Researcher: What is the starting design, and how does it sit on the target?

The target, an X8 domain-containing protein from Magnoliopsida: MVAEAVWCVSKPGVSDQALQKSLDYACGAGADCTPILQNGPCYQPNSVGSHASYAMNSYFQRKNEAGGSCDFSGTATTTSNDPSFGSCTFPATPSHYCDLH

The starting design, a 75-residue minibinder: MSEEELEELRNIATQIRIGYRVIARKRGLKPLSLKEMLYEVFDEDEAERYLEIIEENGMEEFFEEMLEELAEELR

A model of the two together, with the target as the first chain:
Amino acid sequence: MVAEAVWCVSKPGVSDQALQKSLDYACGAGADCTPILQNGPCYQPNSVGSHASYAMNSYFQRKNEAGGSCDFSGTATTTSNDPSFGSCTFPATPSHYCDLH
Amino acid sequence: MSEEELEELRNIATQIRIGYRVIARKRGLKPLSLKEMLYEVFDEDEAERYLEIIEENGMEEFFEEMLEELAEELR
């Protein structure tokens, strides 16, 4: 069994308004949102979905992937597919806990 | 206003909302004017162009109200 990293990203089809609210919450509650500002490595693609995914994942990883920390009022889902792209590396916490079980 | 200008205004608003929270997290809550926020978030040339777009479209009050709401949320 190989432990897989887990990320928290936006669901497809969620309204921009809902994603903006989740992004705002994540950035205010502990996510590092500097990378999604202009001049940051995660600014492109410039969409609320991409920025919310980064912010929500940053929050999720800072909560050590705790249960419920990827809820965001149903705007987010977990994935084992690395969402990183180009210069933008989504933080991950490779789970050695999975290896211990 | 053009579709391009509308899209740019939406982007400006989104980036200011993010940037305000980054600044509050790093430096604490300090009142920043719309102009100051644009220069914090965007490169100088873009900040000047975006301020012109906001002024030409009469959107100063919208952005100033947004900054007041953000400050109140983070108080």
């Amino acid at each position: 069994m190989v432990a897989e990293a887990v990320w928290c990203v936006s669901k497809p089809g969620v309204s921009d308004q809902a994603l903006q609210k989740s992004l705002d919450y994540a950035c205010g509650a502990g996510a590092d949102c500097t990378p999604i500002l202009q001049n940051g490595p995660c600014y492109q693609p410039n969409s609320v979905g991409s920025h919310a995914s980064y912010a929500m994942n940053s929050y999720f990883q800072r909560k050590n992937e705790a249960g419920g920390s990827c809820d965001f009022s149903g705007t987010a889902t977990t994935t084992s597919n690395d969402p990183s792209f180009g210069s933008c590396t989504f933080p991950a916490t490779p789970s050695h806990y999975c290896d211990l079980h | 206003m053009s579709e391009e200008e509308l899209e740019e205004l939406r982007n400006i608003a989104t980036q200011i909302r993010i940037g305000y929270r980054v600044i509050a997290r790093k430096r604490g809550l300090k009142p920043l004017s719309l102009k100051e926020m644009l220069y914090e978030v965007f490169d100088e040339d873009e900040a000047e162009r975006y301020l012109e777009i906001i002024e030409e479209n009469g959107m100063e009050e919208f952005f100033e109200e947004m900054l007041e709401e953000l400050a109140e949320e983070l108080r």

Modeller: Its first helix makes most of the contacts. Binder Ile18 and Val22 cover a hydrophobic patch formed by target Leu23, Cys33, Ile36 and Leu37, while binder Arg17 and Arg21 form salt bridges with target Asp24. A later binder loop and the third helix meet target Gln38 and Asn39. All structures and binding effects here are predictions, not measurements.

Researcher: What does p.Arg21Ser do to the binder? Arg21 pairs with target Asp24 and lies against Cys27.

Modeller: The modelled interface holds level. Serine keeps the Cys27 contact without the salt bridge, and binder Thr14 gains a hydrogen bond to target Gln20. That salt bridge seems dispensable, perhaps because Arg17 also serves Asp24.

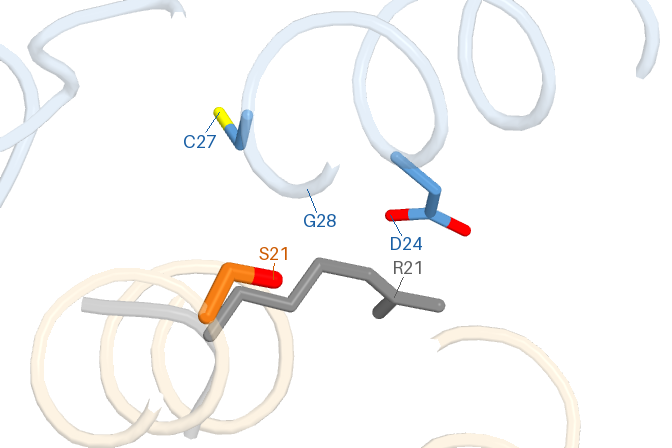
p.Arg21Ser beside target Asp24, Cys27 and Gly28, with the old side chain gray, the new one orange and target residues blue. These views use one predicted model apiece and draw its polar contacts as dashes; the text counts only contacts that most of the models share.

Researcher: And p.Asn11Tyr + p.Arg21His? Besides changing Arg21, this replaces an asparagine that hydrogen-bonds to target Tyr43 and Asn46.

Modeller: This mutant is predicted to bind worse, and cannot be placed reliably on the target. Either new ring might fit poorly, but their effects cannot be separated.

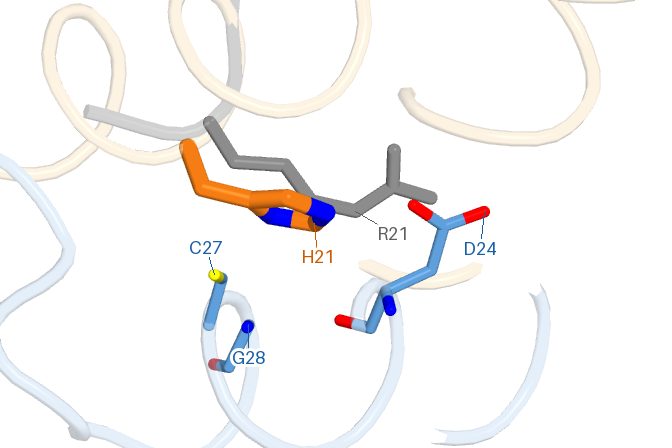
p.Arg21His with target Asp24, Cys27 and Gly28.

Researcher: What about p.Arg21Lys + p.Asp43Arg? Binder Asp43 hydrogen-bonds to target Asn39, and Arg21 still has its Asp24 salt bridge.

Modeller: The pair is predicted to be tolerated, without gain. Lys21 hydrogen-bonds to the target's Asp24 backbone and rests on Cys27 and Gly28, while Arg43 only grazes Asn39. Binder Glu46 loses its bond to target Gln38, and binder Arg25 gains one to the target's Ala31 backbone, so gains may offset losses.

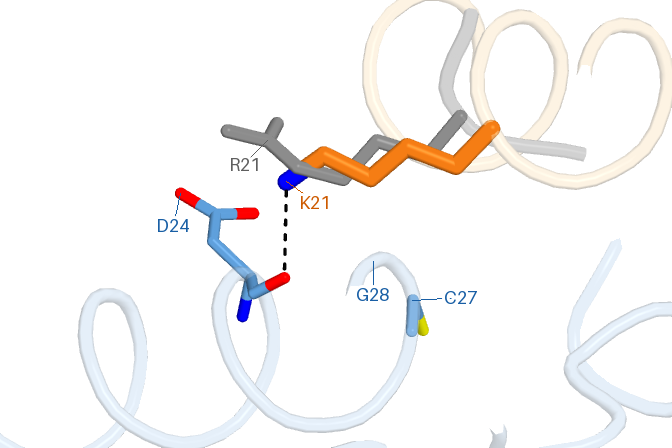
p.Arg21Lys near target Asp24, Cys27 and Gly28.

Researcher: How does p.Gln15Ala fare? Gln15 hydrogen-bonds to the backbone of target Ile36 and Gln38, and packs against Leu37 and Tyr43.

Modeller: It is predicted to be severely damaging, leaving no trustworthy arrangement of the complex. Alanine can neither reach that far nor form side-chain hydrogen bonds, so an anchor is probably lost.

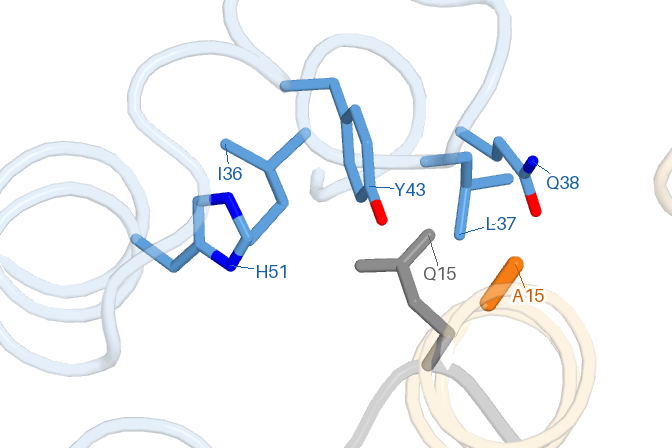
p.Gln15Ala among target Ile36, Leu37, Gln38 and Tyr43.

Researcher: And p.Gln15Leu + p.Lys26Tyr? That changes the same glutamine, plus a lysine that just brushes target Thr34.

Modeller: The modelled interface deteriorates sharply, and the binder's position becomes uncertain. Leucine offers bulk but no amide to pair with the target backbone. That reading fits the alanine result, although Tyr26 may contribute.

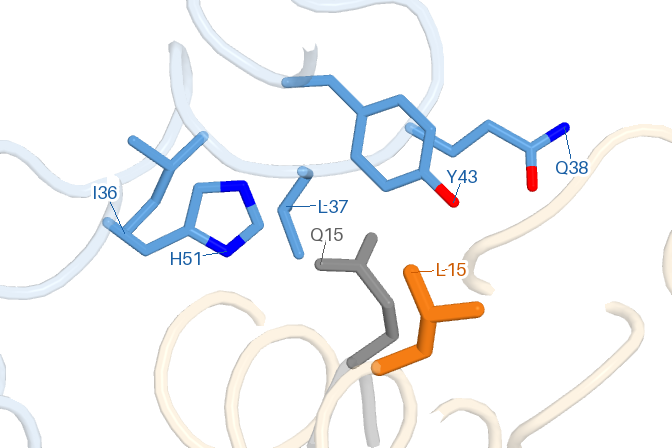
p.Gln15Leu overlaid on the earlier design's pose, with target Ile36, Leu37, Gln38 and Tyr43.

Researcher: What of p.Asn11Gly, which removes the side chain bonded to target Tyr43 and Asn46?

Modeller: Predicted binding is essentially unchanged. Gly11 makes no lasting contact, while binder Arg25 picks up a hydrogen bond to the target's Cys27 backbone. The asparagine's bonds apparently add little, perhaps because water can replace them.

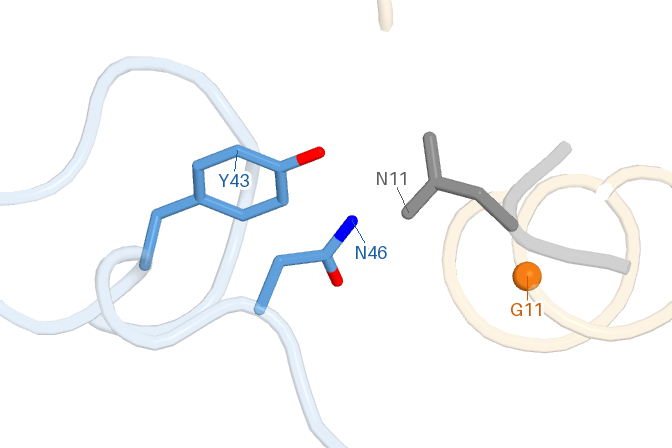
p.Asn11Gly opposite target Tyr43 and Asn46.

Researcher: How about p.Ile18Phe + p.Arg25Asn? Ile18 sits on target Leu23, Ile36 and Leu37. Arg25 touches target Gly30 and bonds to its backbone, but is near the like-charged target Arg62.

Modeller: This mutant is predicted to bind far worse, with no dependable placement. Phenylalanine may crowd the hydrophobic patch, or asparagine may fall short of the backbone. Either could be responsible.

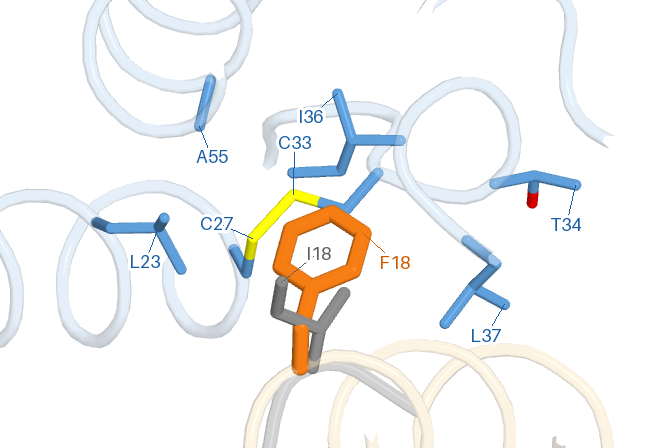
p.Ile18Phe superimposed on the earlier design's pose, amid target Leu23, Cys33, Ile36 and Leu37.

Researcher: And p.Val41Pro? This valine in the binder's second helix only skims target Leu37 and Gln38.

Modeller: The mutation is predicted to be damaging, and the docking becomes unclear. Such light contacts hardly explain that. Proline lacks the backbone hydrogen a helix needs, so it may distort the helix and the loop that follows.

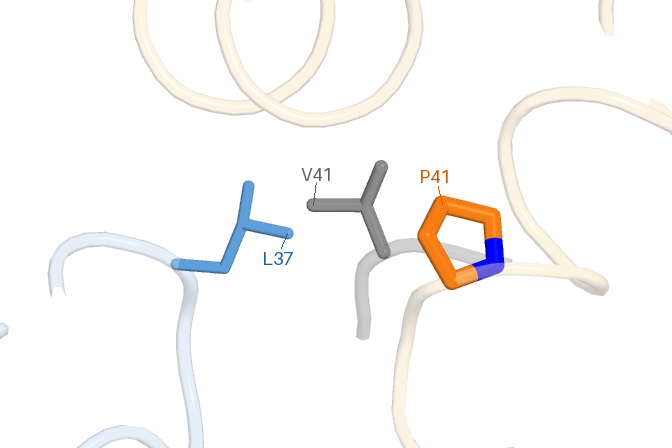
p.Val41Pro set onto the earlier design's pose, near target Leu37.

Researcher: What happens with p.Thr14Asn? Thr14 makes only glancing contact with target Gln20.

Modeller: The modelled interface stays about as it was. Asparagine likewise just grazes Gln20, presumably being too short to reach more. Binder Arg25 is no longer near target Arg62, without evident benefit.

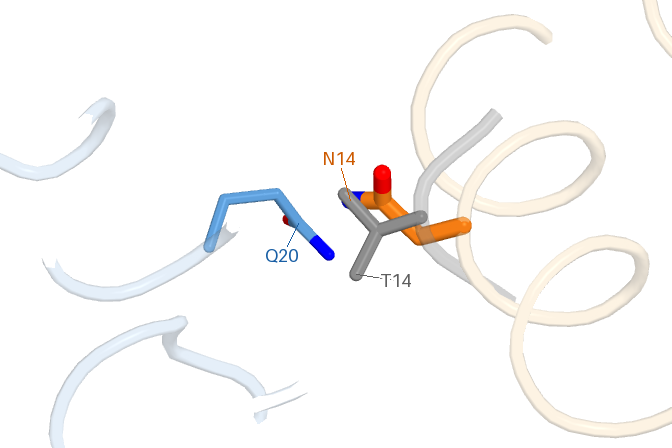
p.Thr14Asn next to target Gln20.

Researcher: And p.Val22Ala + p.Phe42Gln? Val22 rests on target Cys33 and Leu37, and Phe42 on target Gln38.

Modeller: Together they are predicted to be very damaging, and no convincing complex emerges. Both remove nonpolar surface from the interface, a likely cause, though their shares are unknown.

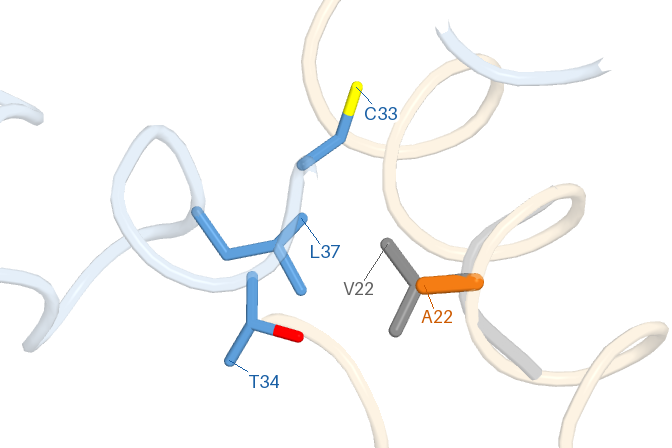
p.Val22Ala overlaid on the earlier design's pose, with target Cys33, Thr34 and Leu37.

Researcher: What does p.Thr14Arg do to the position that grazes target Gln20?

Modeller: It is predicted to bind better, and replaces the starting sequence as the working design. Arg14 packs against target Leu23, Ser47 and Val48 and hydrogen-bonds to Asn46. The binder's Asp43 backbone also gains a bond to target Gln38. Length probably matters: arginine's stem reaches nonpolar surface that threonine and asparagine miss, while its tip finds a polar partner.

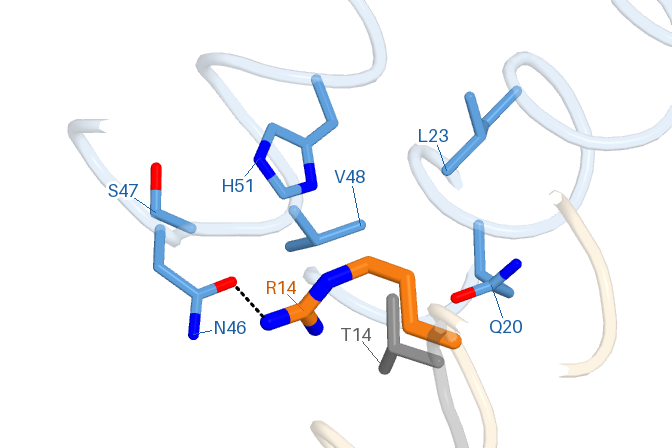
p.Thr14Arg with target Gln20, Leu23, Asn46, Ser47 and Val48.

Researcher: On that background, what about p.Asp43Glu? Asp43 bonds to target Asn39 and, through its backbone, to Gln38.

Modeller: The effect is predicted to be neutral, so Asp43 stays. Glutamate keeps the Asn39 bond and packs there too, but loses the backbone bond to Gln38, while binder Asn11 regains one to target Tyr43. It looks like an even trade.

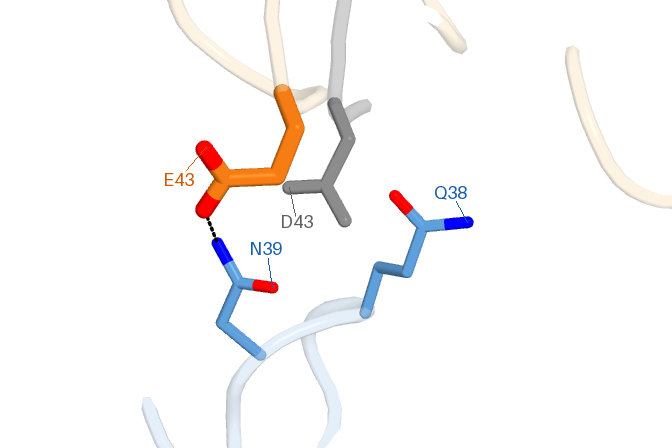
p.Asp43Glu beside target Gln38 and Asn39.

Researcher: And p.Val41Ile, at the valine skimming target Leu37 and Gln38?

Modeller: It is predicted to be tolerated but no better, and is not kept. Ile41 merely brushes target Asn39. Among other shifts, binder Tyr50 gains a bond to target Gln38, while binder Arg14 leaves target Leu23. Unlike proline, isoleucine presumably preserves the backbone's shape.

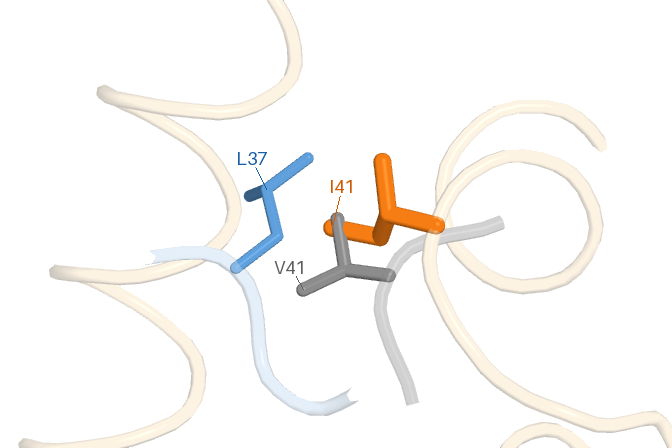
p.Val41Ile near target Leu37.

Researcher: What about p.Glu46Asp? Glu46, in the binder's third helix, hydrogen-bonds to target Gln38.

Modeller: The modelled interface improves, and the mutation joins the working design. Asp46 keeps that bond, and binder Arg14 adds one to the backbone of target Asn46. A shorter, less flexible side chain may hold Gln38 with less loss of freedom.

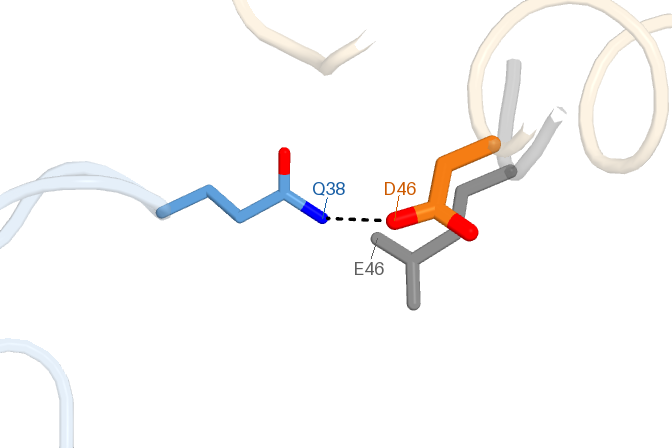
p.Glu46Asp facing target Gln38.

Researcher: How does p.Phe42Leu fare, replacing the ring that lies against target Gln38?

Modeller: This mutant is predicted to bind worse, so Phe42 remains. Leucine still touches Gln38, and binder Gln15 and Asp46 now pack there too. However, binder Arg14 and Arg25 lose bonds to the target backbone, and the binder's Asp43 backbone lets go of Gln38. The flat ring may help seat the whole binder.

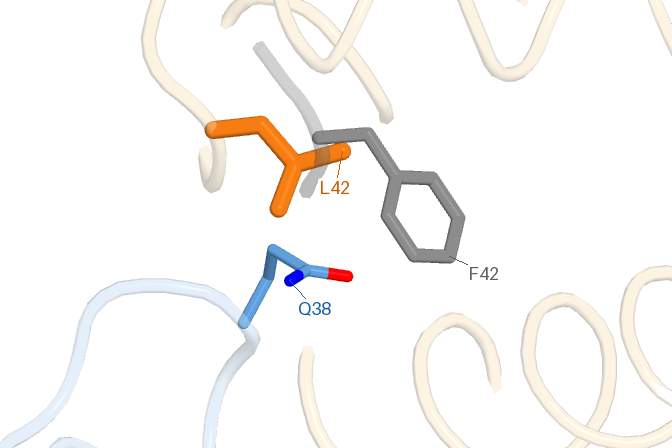
p.Phe42Leu against target Gln38.

Researcher: And p.Lys30Arg + p.Ala71Met? Neither residue, one in a binder loop and one in the fourth helix, keeps contact with the target.

Modeller: The pair is predicted to be advantageous and is carried forward. Neither new residue holds a target contact either, so contacts do not explain the gain. The binder's own fold might be steadier, but neither mutation can be credited alone.

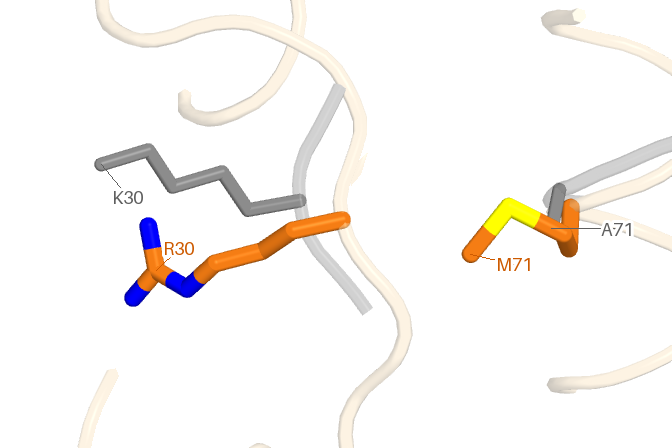
p.Lys30Arg + p.Ala71Met, with no target residue near enough to draw.

Researcher: Which design is best overall?

Modeller: The one carrying p.Thr14Arg + p.Lys30Arg + p.Glu46Asp + p.Ala71Met. It is predicted to bind far better than the start, with a confidently modelled interface in which Arg14 also reaches target His51.

Its sequence: MSEEELEELRNIARQIRIGYRVIARKRGLRPLSLKEMLYEVFDEDDAERYLEIIEENGMEEFFEEMLEELMEELR

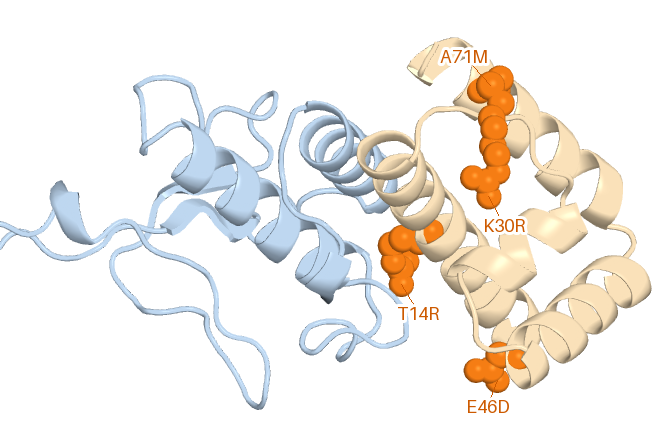
The whole final complex, with the target pale blue, the binder pale orange and side chains that differ from the start as orange spheres.

Researcher: So what does this target want from a binder?

Modeller: The predictions favor a helix with glutamine at binder position 15, bonding to the backbone of target Ile36 and Gln38, and a long arginine at 14, spanning target Leu23, Val48 and Asn46. Aliphatic Ile18 and Val22 suit the hydrophobic patch, though each was changed only alongside another mutation. Around target Gln38, the predictions prefer binder Phe42 to leucine and binder Asp46 to glutamate.

Binder Arg17 and Arg21 complement target Asp24, but position 21 accepts some substitutions, as do 11 and 43. Avoid losing the amide at 15 or the ring at 42, and avoid proline at 41. Be wary of enlarging 18 or shortening 22 and 25, since mutants containing those changes are predicted to bind far worse.